# Nanobody substitutions against a peptidase A2 domain-containing protein

The target is a peptidase A2 domain-containing protein from Acidimicrobiales, and the sequence shown may be a single domain of it. Its binding site consists mostly of loops, with some strand and helix. The binder is a 119-residue nanobody (VHH). All structures and effects described here come from computation, and none has been measured.

Target sequence: MPPTWEYPHEDLGEPVHVDGSPVLRPVVPLIVTAGMPAVLGVIDSGSPISVANADLFALLGIDIDLDQPAYGIPLSVGGGFERTPVFLVDLELRPPAGIDQANARWSLHLGARRRWRLPFAVLLGQRGWFDSFPTRIDATSSTVELPGSAAARK

Starting nanobody: EVQLQESGGGLVQAGGSLRLSCAASGRTSSIYGIGWFRQAPGKEREFVAEIKWSSDTTYYADSVKGRFTISRDNAKNTVYLQMNSLKPEDTAVYYCAATVKGFAVSHYWGQGTQVTVSS

A model of the two together, with the target as the first chain:
Amino acid sequence: MPPTWEYPHEDLGEPVHVDGSPVLRPVVPLIVTAGMPAVLGVIDSGSPISVANADLFALLGIDIDLDQPAYGIPLSVGGGFERTPVFLVDLELRPPAGIDQANARWSLHLGARRRWRLPFAVLLGQRGWFDSFPTRIDATSSTVELPGSAAARK
Amino acid sequence: EVQLQESGGGLVQAGGSLRLSCAASGRTSSIYGIGWFRQAPGKEREFVAEIKWSSDTTYYADSVKGRFTISRDNAKNTVYLQMNSLKPEDTAVYYCAATVKGFAVSHYWGQGTQVTVSS
């Protein structure tokens, strides 16, 4: 039985503090392409979809202006709606420190967001993360967990 | 911006040891982690090891576990890669790279340092 994959919440440098302490976020390390450093993904059960910094898509070999997206999602931008292109991509999840398992590779629909200003690269929502990984988020212990068996499967 | 400078590469016999250094300067508060990558001639660059900037959490490629140790000296903003029991297969240019918060300008690389392991 593979062990549970447990990640600590992380301080992303966001300005929100409670009692002098930063509010930590549920974060996982993602490999976008081999030979490059991991990027940070934030787990967000309140997001219906997964989106990422548009700049990430070049590392996936995707030209977001020229390549055919799987579909588009209208998003509100400056008082009007702007379509966000969504691509089917593969990402890898790096196991927690001390876990002797391979990276978990999985496919997801990922929207490309221009003018990204967040201190992480990927927002992982209901579509893209929770439909692939059973997930427990516990802010009292500052951990996010998924079964190692779910990571071993696609 | 973050600047990274590697040092410590060289020629060493198989079974020997070498320590690489990666000194970080500039906006180091944006760093999440520092990693080592290596690229041999004709091969793709591969992950070697990583350490989180603010903790002792470390990650290693399977090919180096038990032989290489990554560590950090917070006072010097420097990350070290101690390489023991070196094999000819470890011959490569070694690069340090910073994982930073956000993505748009987030990957900072050093120039690389050559490690050559003779049999």

Numbering is sequential along each chain and follows no antibody scheme.

In the starting model, the nanobody's framework residues Phe37 and Trp109, with CDR3's His107, cover the target's Met36 and Pro37. The nanobody's Glu50, Lys52 and Lys65 form salt bridges with the target's Arg94, Glu10 and Asp100, respectively. Each mutant is built on the running best and compared with it.

## F103K

F103K leaves predicted affinity about the same. In CDR3, Phe103 only grazes the target's Asn53, and the lysine only grazes its Pro119, so there may be little to lose in this pose. The starting design remains the running best.

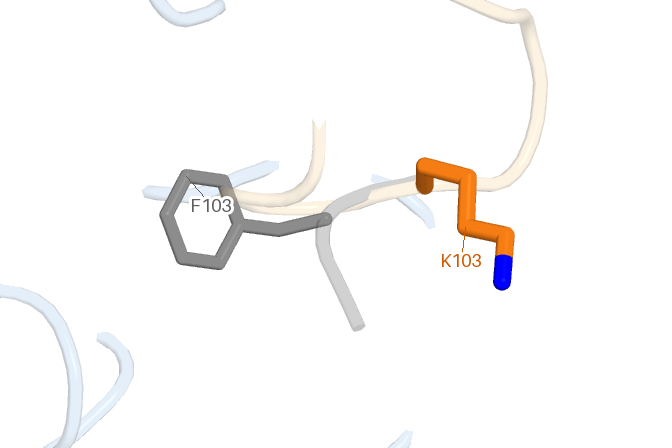
F103K, with the old binder overlaid on the new pose and no target residue near enough to draw; close-ups show old side chains in gray, new ones in orange and target residues in blue. These views use one predicted model apiece and draw its polar contacts as dashes; the text follows the consensus of the predictions, so the two can differ.

## Y32L, G102Y and H107I

Together, Y32L, G102Y and H107I are predicted to weaken binding greatly. CDR1's Tyr32 packs against the target's Glu10 and Leu40 and hydrogen-bonds to Glu10, whereas leucine has no hydroxyl and scarcely reaches the surface. In CDR3, Tyr102 finds no stable partner, and Ile107 keeps histidine's contacts. The lost tyrosine may matter, but its share cannot be separated. The set is dropped.

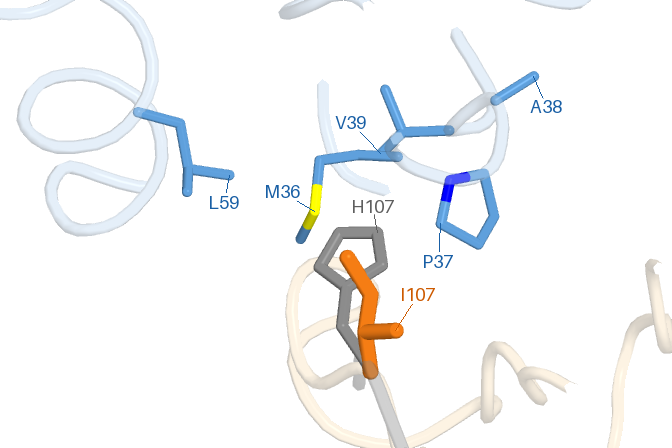
H107I beside the target's Met36, Pro37 and Ala38.

## K101V

Predicted affinity hardly moves with K101V. CDR3's Lys101 rests on the target's Leu12; valine does too and also reaches Pro119. The nanobody's Phe103 gains a backbone hydrogen bond to the target's Asn53 and packing against its Arg117, without net benefit. The positive charge appears dispensable, but lysine stays.

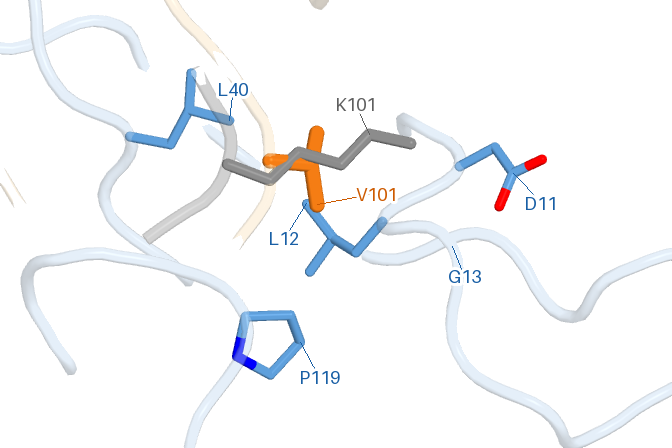
K101V near the target's Asp11, Leu12 and Pro119.

## H107P

H107P is predicted to strengthen binding and becomes the running best. Both side chains lie against the target's Met36 and Pro37. Proline's nonpolar ring may suit that patch, and its restricted backbone may steady CDR3. Phe103 again engages the target's Asn53 and Arg117, but the same gains did not help K101V, so contacts alone do not explain the result.

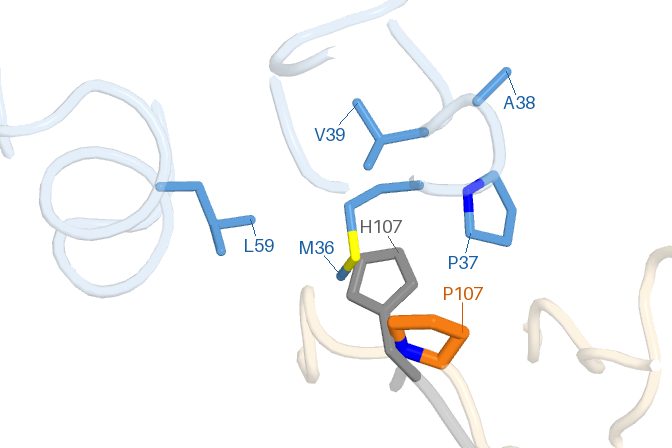
H107P against the target's Met36 and Pro37.

## E50Y

With E50Y, predicted affinity decreases sharply. CDR2's Glu50 forms a salt bridge with the target's Arg94, which a neutral tyrosine cannot do. The mutant cannot be placed reliably on the target, suggesting that this charge pair helps anchor the complex. Glutamate is retained.

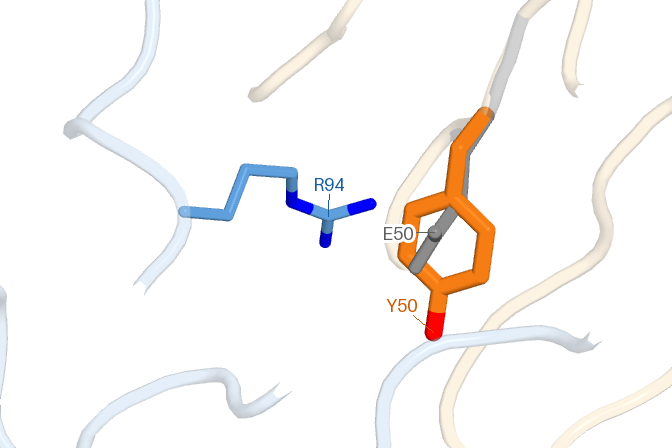
E50Y overlaid on the earlier pose, beside the target's Arg94.

## Y59E

Y59E is predicted to weaken binding substantially and is discarded. CDR2's Tyr59 lies across the target's Arg94 and Ala97. Glutamate loses Ala97 and packs against Arg94 without forming a salt bridge, so this loop probably favors a broad ring over another negative charge. Elsewhere, the nanobody's Ser54 replaces Tyr32 as hydrogen-bond partner of the target's Glu10.

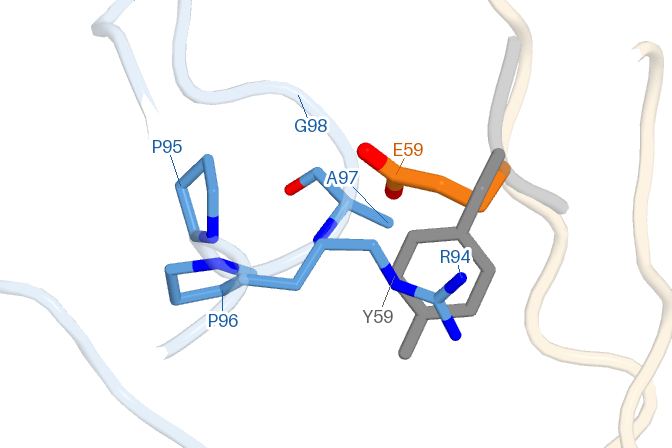
Y59E along the target's loop from Arg94 to Gly98.

## Y32I, K52R and Y59I

Combining Y32I, K52R and Y59I decreases predicted affinity. Ile32 loses tyrosine's hold on the target's Glu10. In CDR2, Arg52 keeps lysine's charge but packs on the target's Leu40 instead of pairing with Glu10, while Ile59 preserves contact with its Arg94 and Ala97. Poorer engagement of Glu10 is a plausible cause, despite a new hydrogen bond from the nanobody's Ser54. None of these substitutions is kept.

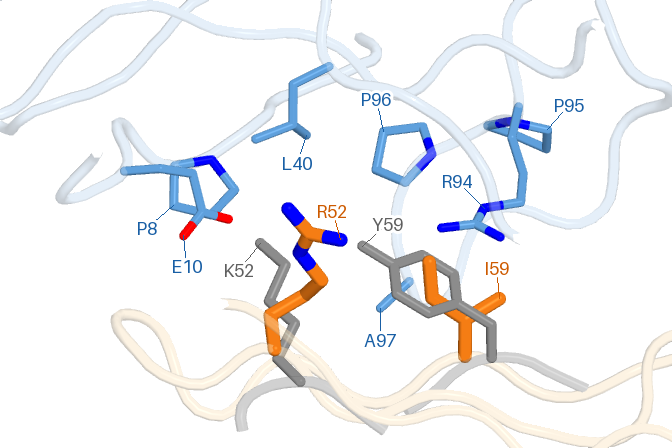
K52R and Y59I with the target's Glu10, Leu40, Arg94 and Ala97.

## Y59V, K101W and V105I

A large decrease in predicted affinity follows Y59V, K101W and V105I. The small Val59 loses the target's Ala97 and only brushes its Arg94. In CDR3, Trp101 extends from the target's Leu12 to Asp11 and Leu40, and Ile105 trades valine's contact with the target's Asp55 for Leu59 and Ala121. Lost coverage at nanobody position 59 may outweigh these additions, though the substitutions are not isolated. The running best stands.

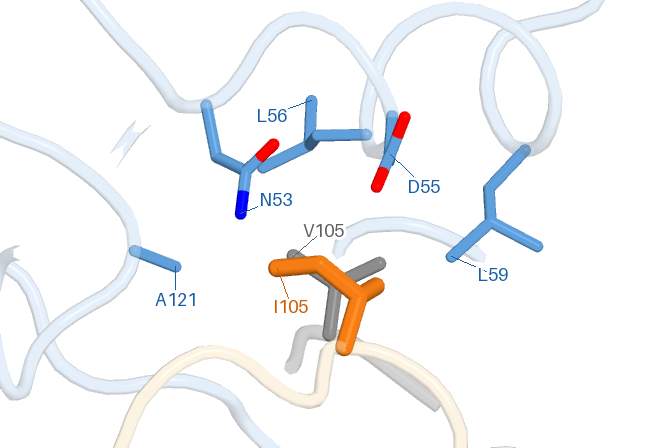
V105I among the target's Asn53, Asp55, Leu56, Leu59 and Ala121.

## T58A and Y59W

Predicted affinity increases with T58A and Y59W, and both are carried forward. CDR2 position 58 makes only glancing contact with the target's Ala97 before and after. Trp59 keeps tyrosine's packing on the target's Arg94 and Ala97 and adds a hydrogen bond to the backbone of its Pro95. An indole offers both a wide face and an NH donor, which could explain the gain, although the alanine may also contribute.

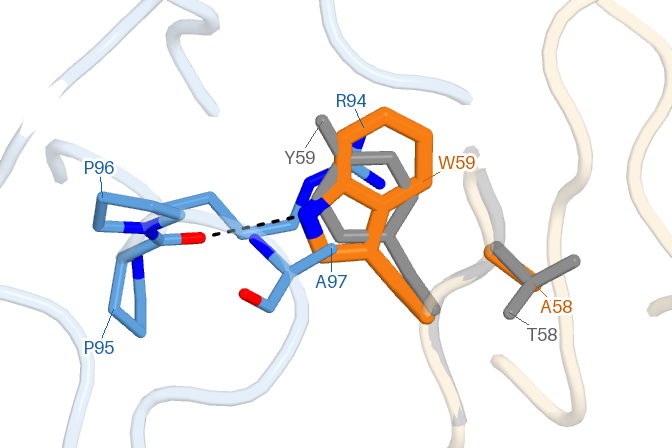
T58A and Y59W beside the target's Arg94, Pro95, Pro96 and Ala97.

## E50W, T99M and F103L

The mutant carrying E50W, T99M and F103L is predicted to bind far more weakly and is set aside. It has no trustworthy pose, so its contacts are unknown. Previously, CDR3's Thr99 skimmed the target's Pro37 and Ala38, and Phe103 packed on its Trp116 and Arg117. Removing Glu50's salt bridge could be sufficient, as E50Y suggests.

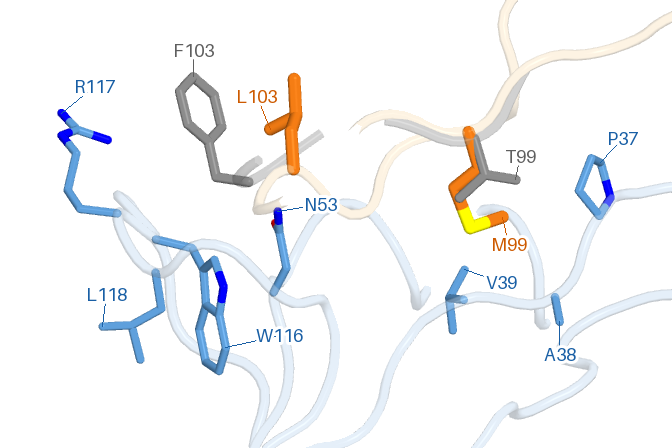
T99M and F103L overlaid on the earlier pose, near the target's Pro37, Ala38, Trp116 and Arg117.

## K101R

K101R has no appreciable effect on predicted binding. Arginine keeps lysine's contact with the target's Leu12 and adds a hydrogen bond to its Asp11 backbone, while the nanobody's Phe103 loses the target's Trp116. As with valine, the position appears tolerant. Lysine remains.

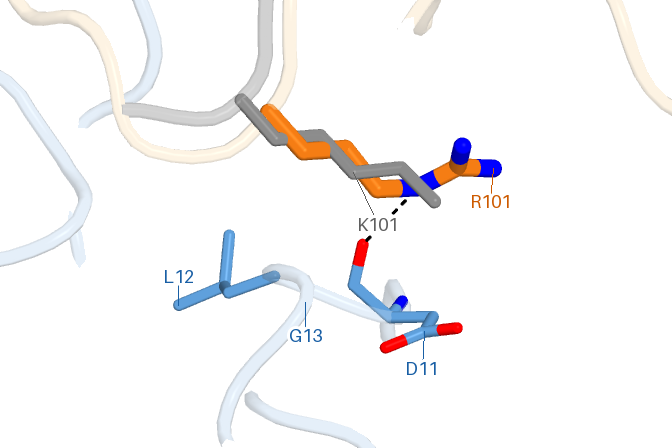
K101R beside the target's Asp11, Leu12 and Gly13.

## V105L

V105L leaves predicted affinity essentially unchanged and is not adopted. Like valine, leucine packs on the target's Asn53, Asp55 and Leu56, and it also reaches Val39 and Ala121. The nanobody's Lys101 gains a salt bridge to the target's Asp11, but Phe103 slips off the target's Trp116 and Arg117. These gains and losses may cancel.

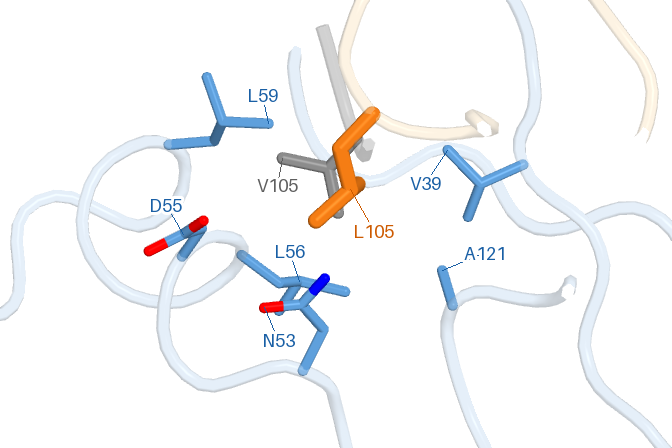
V105L among the target's Val39, Asn53, Asp55, Leu56 and Ala121.

## T99S, S106Y and P107K

T99S, S106Y and P107K together are predicted to weaken binding severely, and no dependable pose emerges. In the running best, Thr99 touches the target lightly, Ser106 has no stable partner, and Pro107 sits on the target's Met36 and Pro37. A flexible, charged lysine probably suits that nonpolar patch poorly, but the other substitutions may contribute. All are dropped.

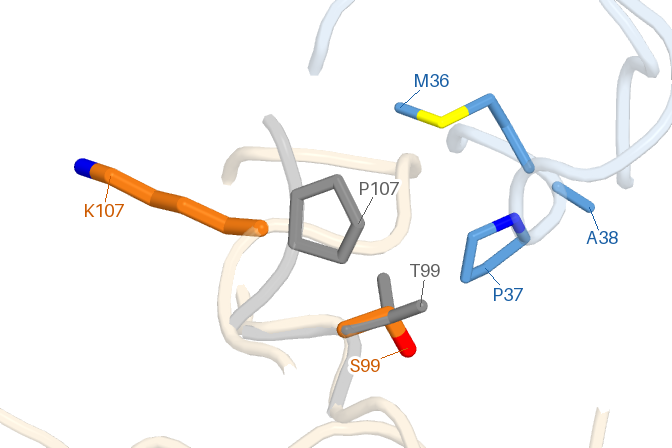
T99S and P107K overlaid on the earlier pose, near the target's Met36, Pro37 and Ala38.

## Y32L and P107L

Pairing Y32L with P107L decreases predicted affinity. Leu32 keeps the target's Leu40 but loses Glu10, and Leu107 keeps its Pro37 but loses Met36. The nanobody's Phe103 and Val105 also shed contacts, consistent with a looser CDR3 without proline. Either substitution could be responsible, and neither is kept.

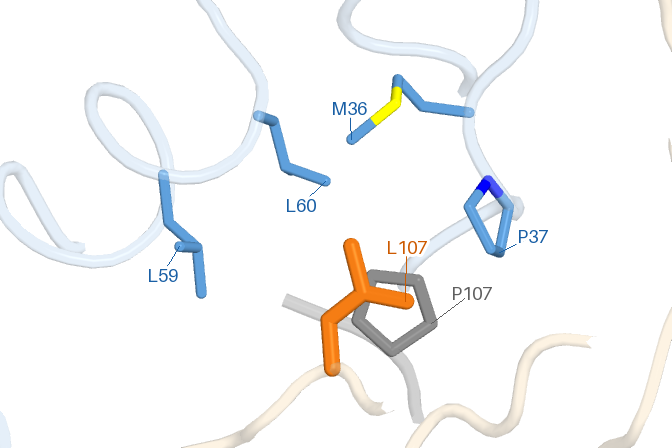
P107L near the target's Met36, Pro37, Leu59 and Leu60.

## E50G

Predicted affinity falls steeply with E50G, which is discarded. The salt bridge to the target's Arg94 disappears, glycine makes no lasting contact, and the nanobody adopts a different pose. Since tiny and bulky replacements both fare badly, the missing carboxylate is a likelier explanation than crowding alone.

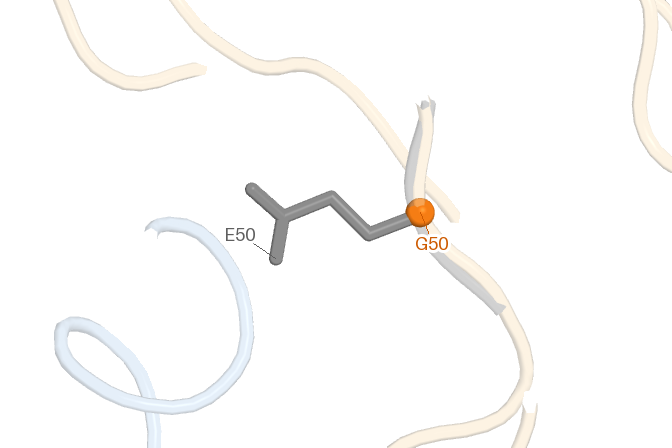
E50G, with the old binder overlaid on the new pose and no target residue near enough to draw.

## T57G, V100R and V105L

The combination of T57G, V100R and V105L is predicted to strengthen binding and becomes the running best. CDR2 position 57 still only grazes the target's Ala97. CDR3's Arg100 just reaches the target's Leu40, where valine had no stable contact, and Leu105 keeps valine's partners. The nanobody's Lys101 gains a hydrogen bond to the target's Asp11 backbone, while Tyr32 loses its bond to the target's Glu10. These contacts do not readily explain the gain. V105L alone was neutral, so the other substitutions probably contribute, singly or in combination.

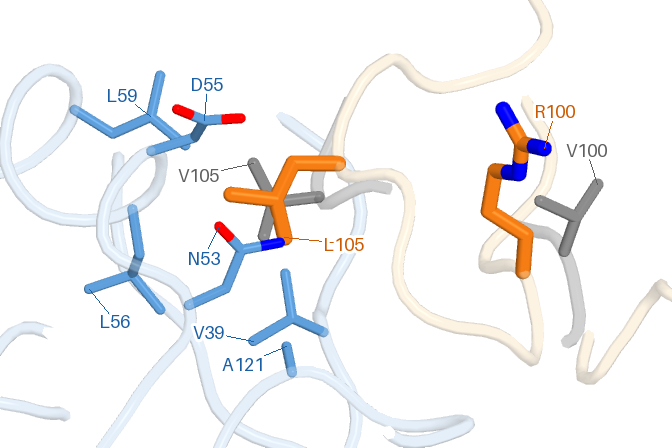
V100R and V105L with the target's Val39, Asn53, Asp55 and Leu56.

## The resulting design

The overall best carries T57G, T58A, Y59W, V100R, V105L and H107P. It is predicted to bind much more strongly than the starting nanobody, with a confidently modelled interface.

Final nanobody: EVQLQESGGGLVQAGGSLRLSCAASGRTSSIYGIGWFRQAPGKEREFVAEIKWSSDGAWYADSVKGRFTISRDNAKNTVYLQMNSLKPEDTAVYYCAATRKGFALSPYWGQGTQVTVSS

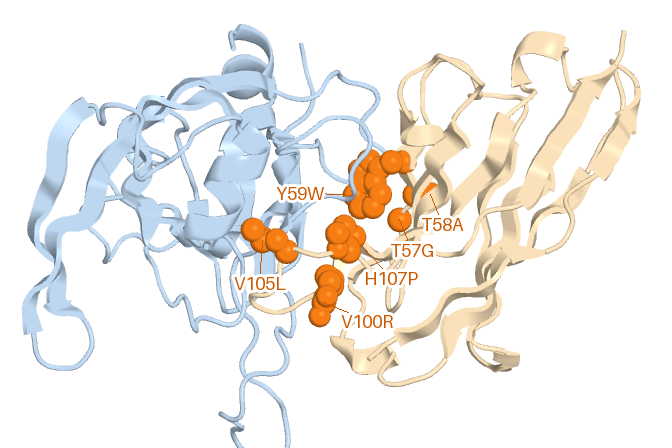
The final complex, with the target in pale blue, the binder in pale orange and side chains that differ from the start as orange spheres.

## What the target wants from a binder

The predictions most clearly favor glutamate at nanobody position 50, facing the target's Arg94, and a large aromatic at 59 covering its Arg94 and Ala97. Tryptophan, introduced alongside Ala58, also bonds to the target's Pro95 backbone. Proline is favored at 107, joining the framework's Phe37 and Trp109 on the target's Met36 and Pro37.

Near the target's Glu10, the predictions support keeping Tyr32 and Lys52, although these were only replaced in combinations, and tyrosine's hydrogen bond is absent from the best design. Nanobody position 105 accepts valine or leucine against the target's Asn53, Asp55 and Leu56, and 101 accepts lysine, arginine or valine against its Leu12.

The predictions argue against removing the carboxylate at 50 or putting one at 59. More tentatively, they disfavor aliphatic side chains at 32 and 59 and replacing Pro107. Extra contacts alone do not reliably increase predicted affinity.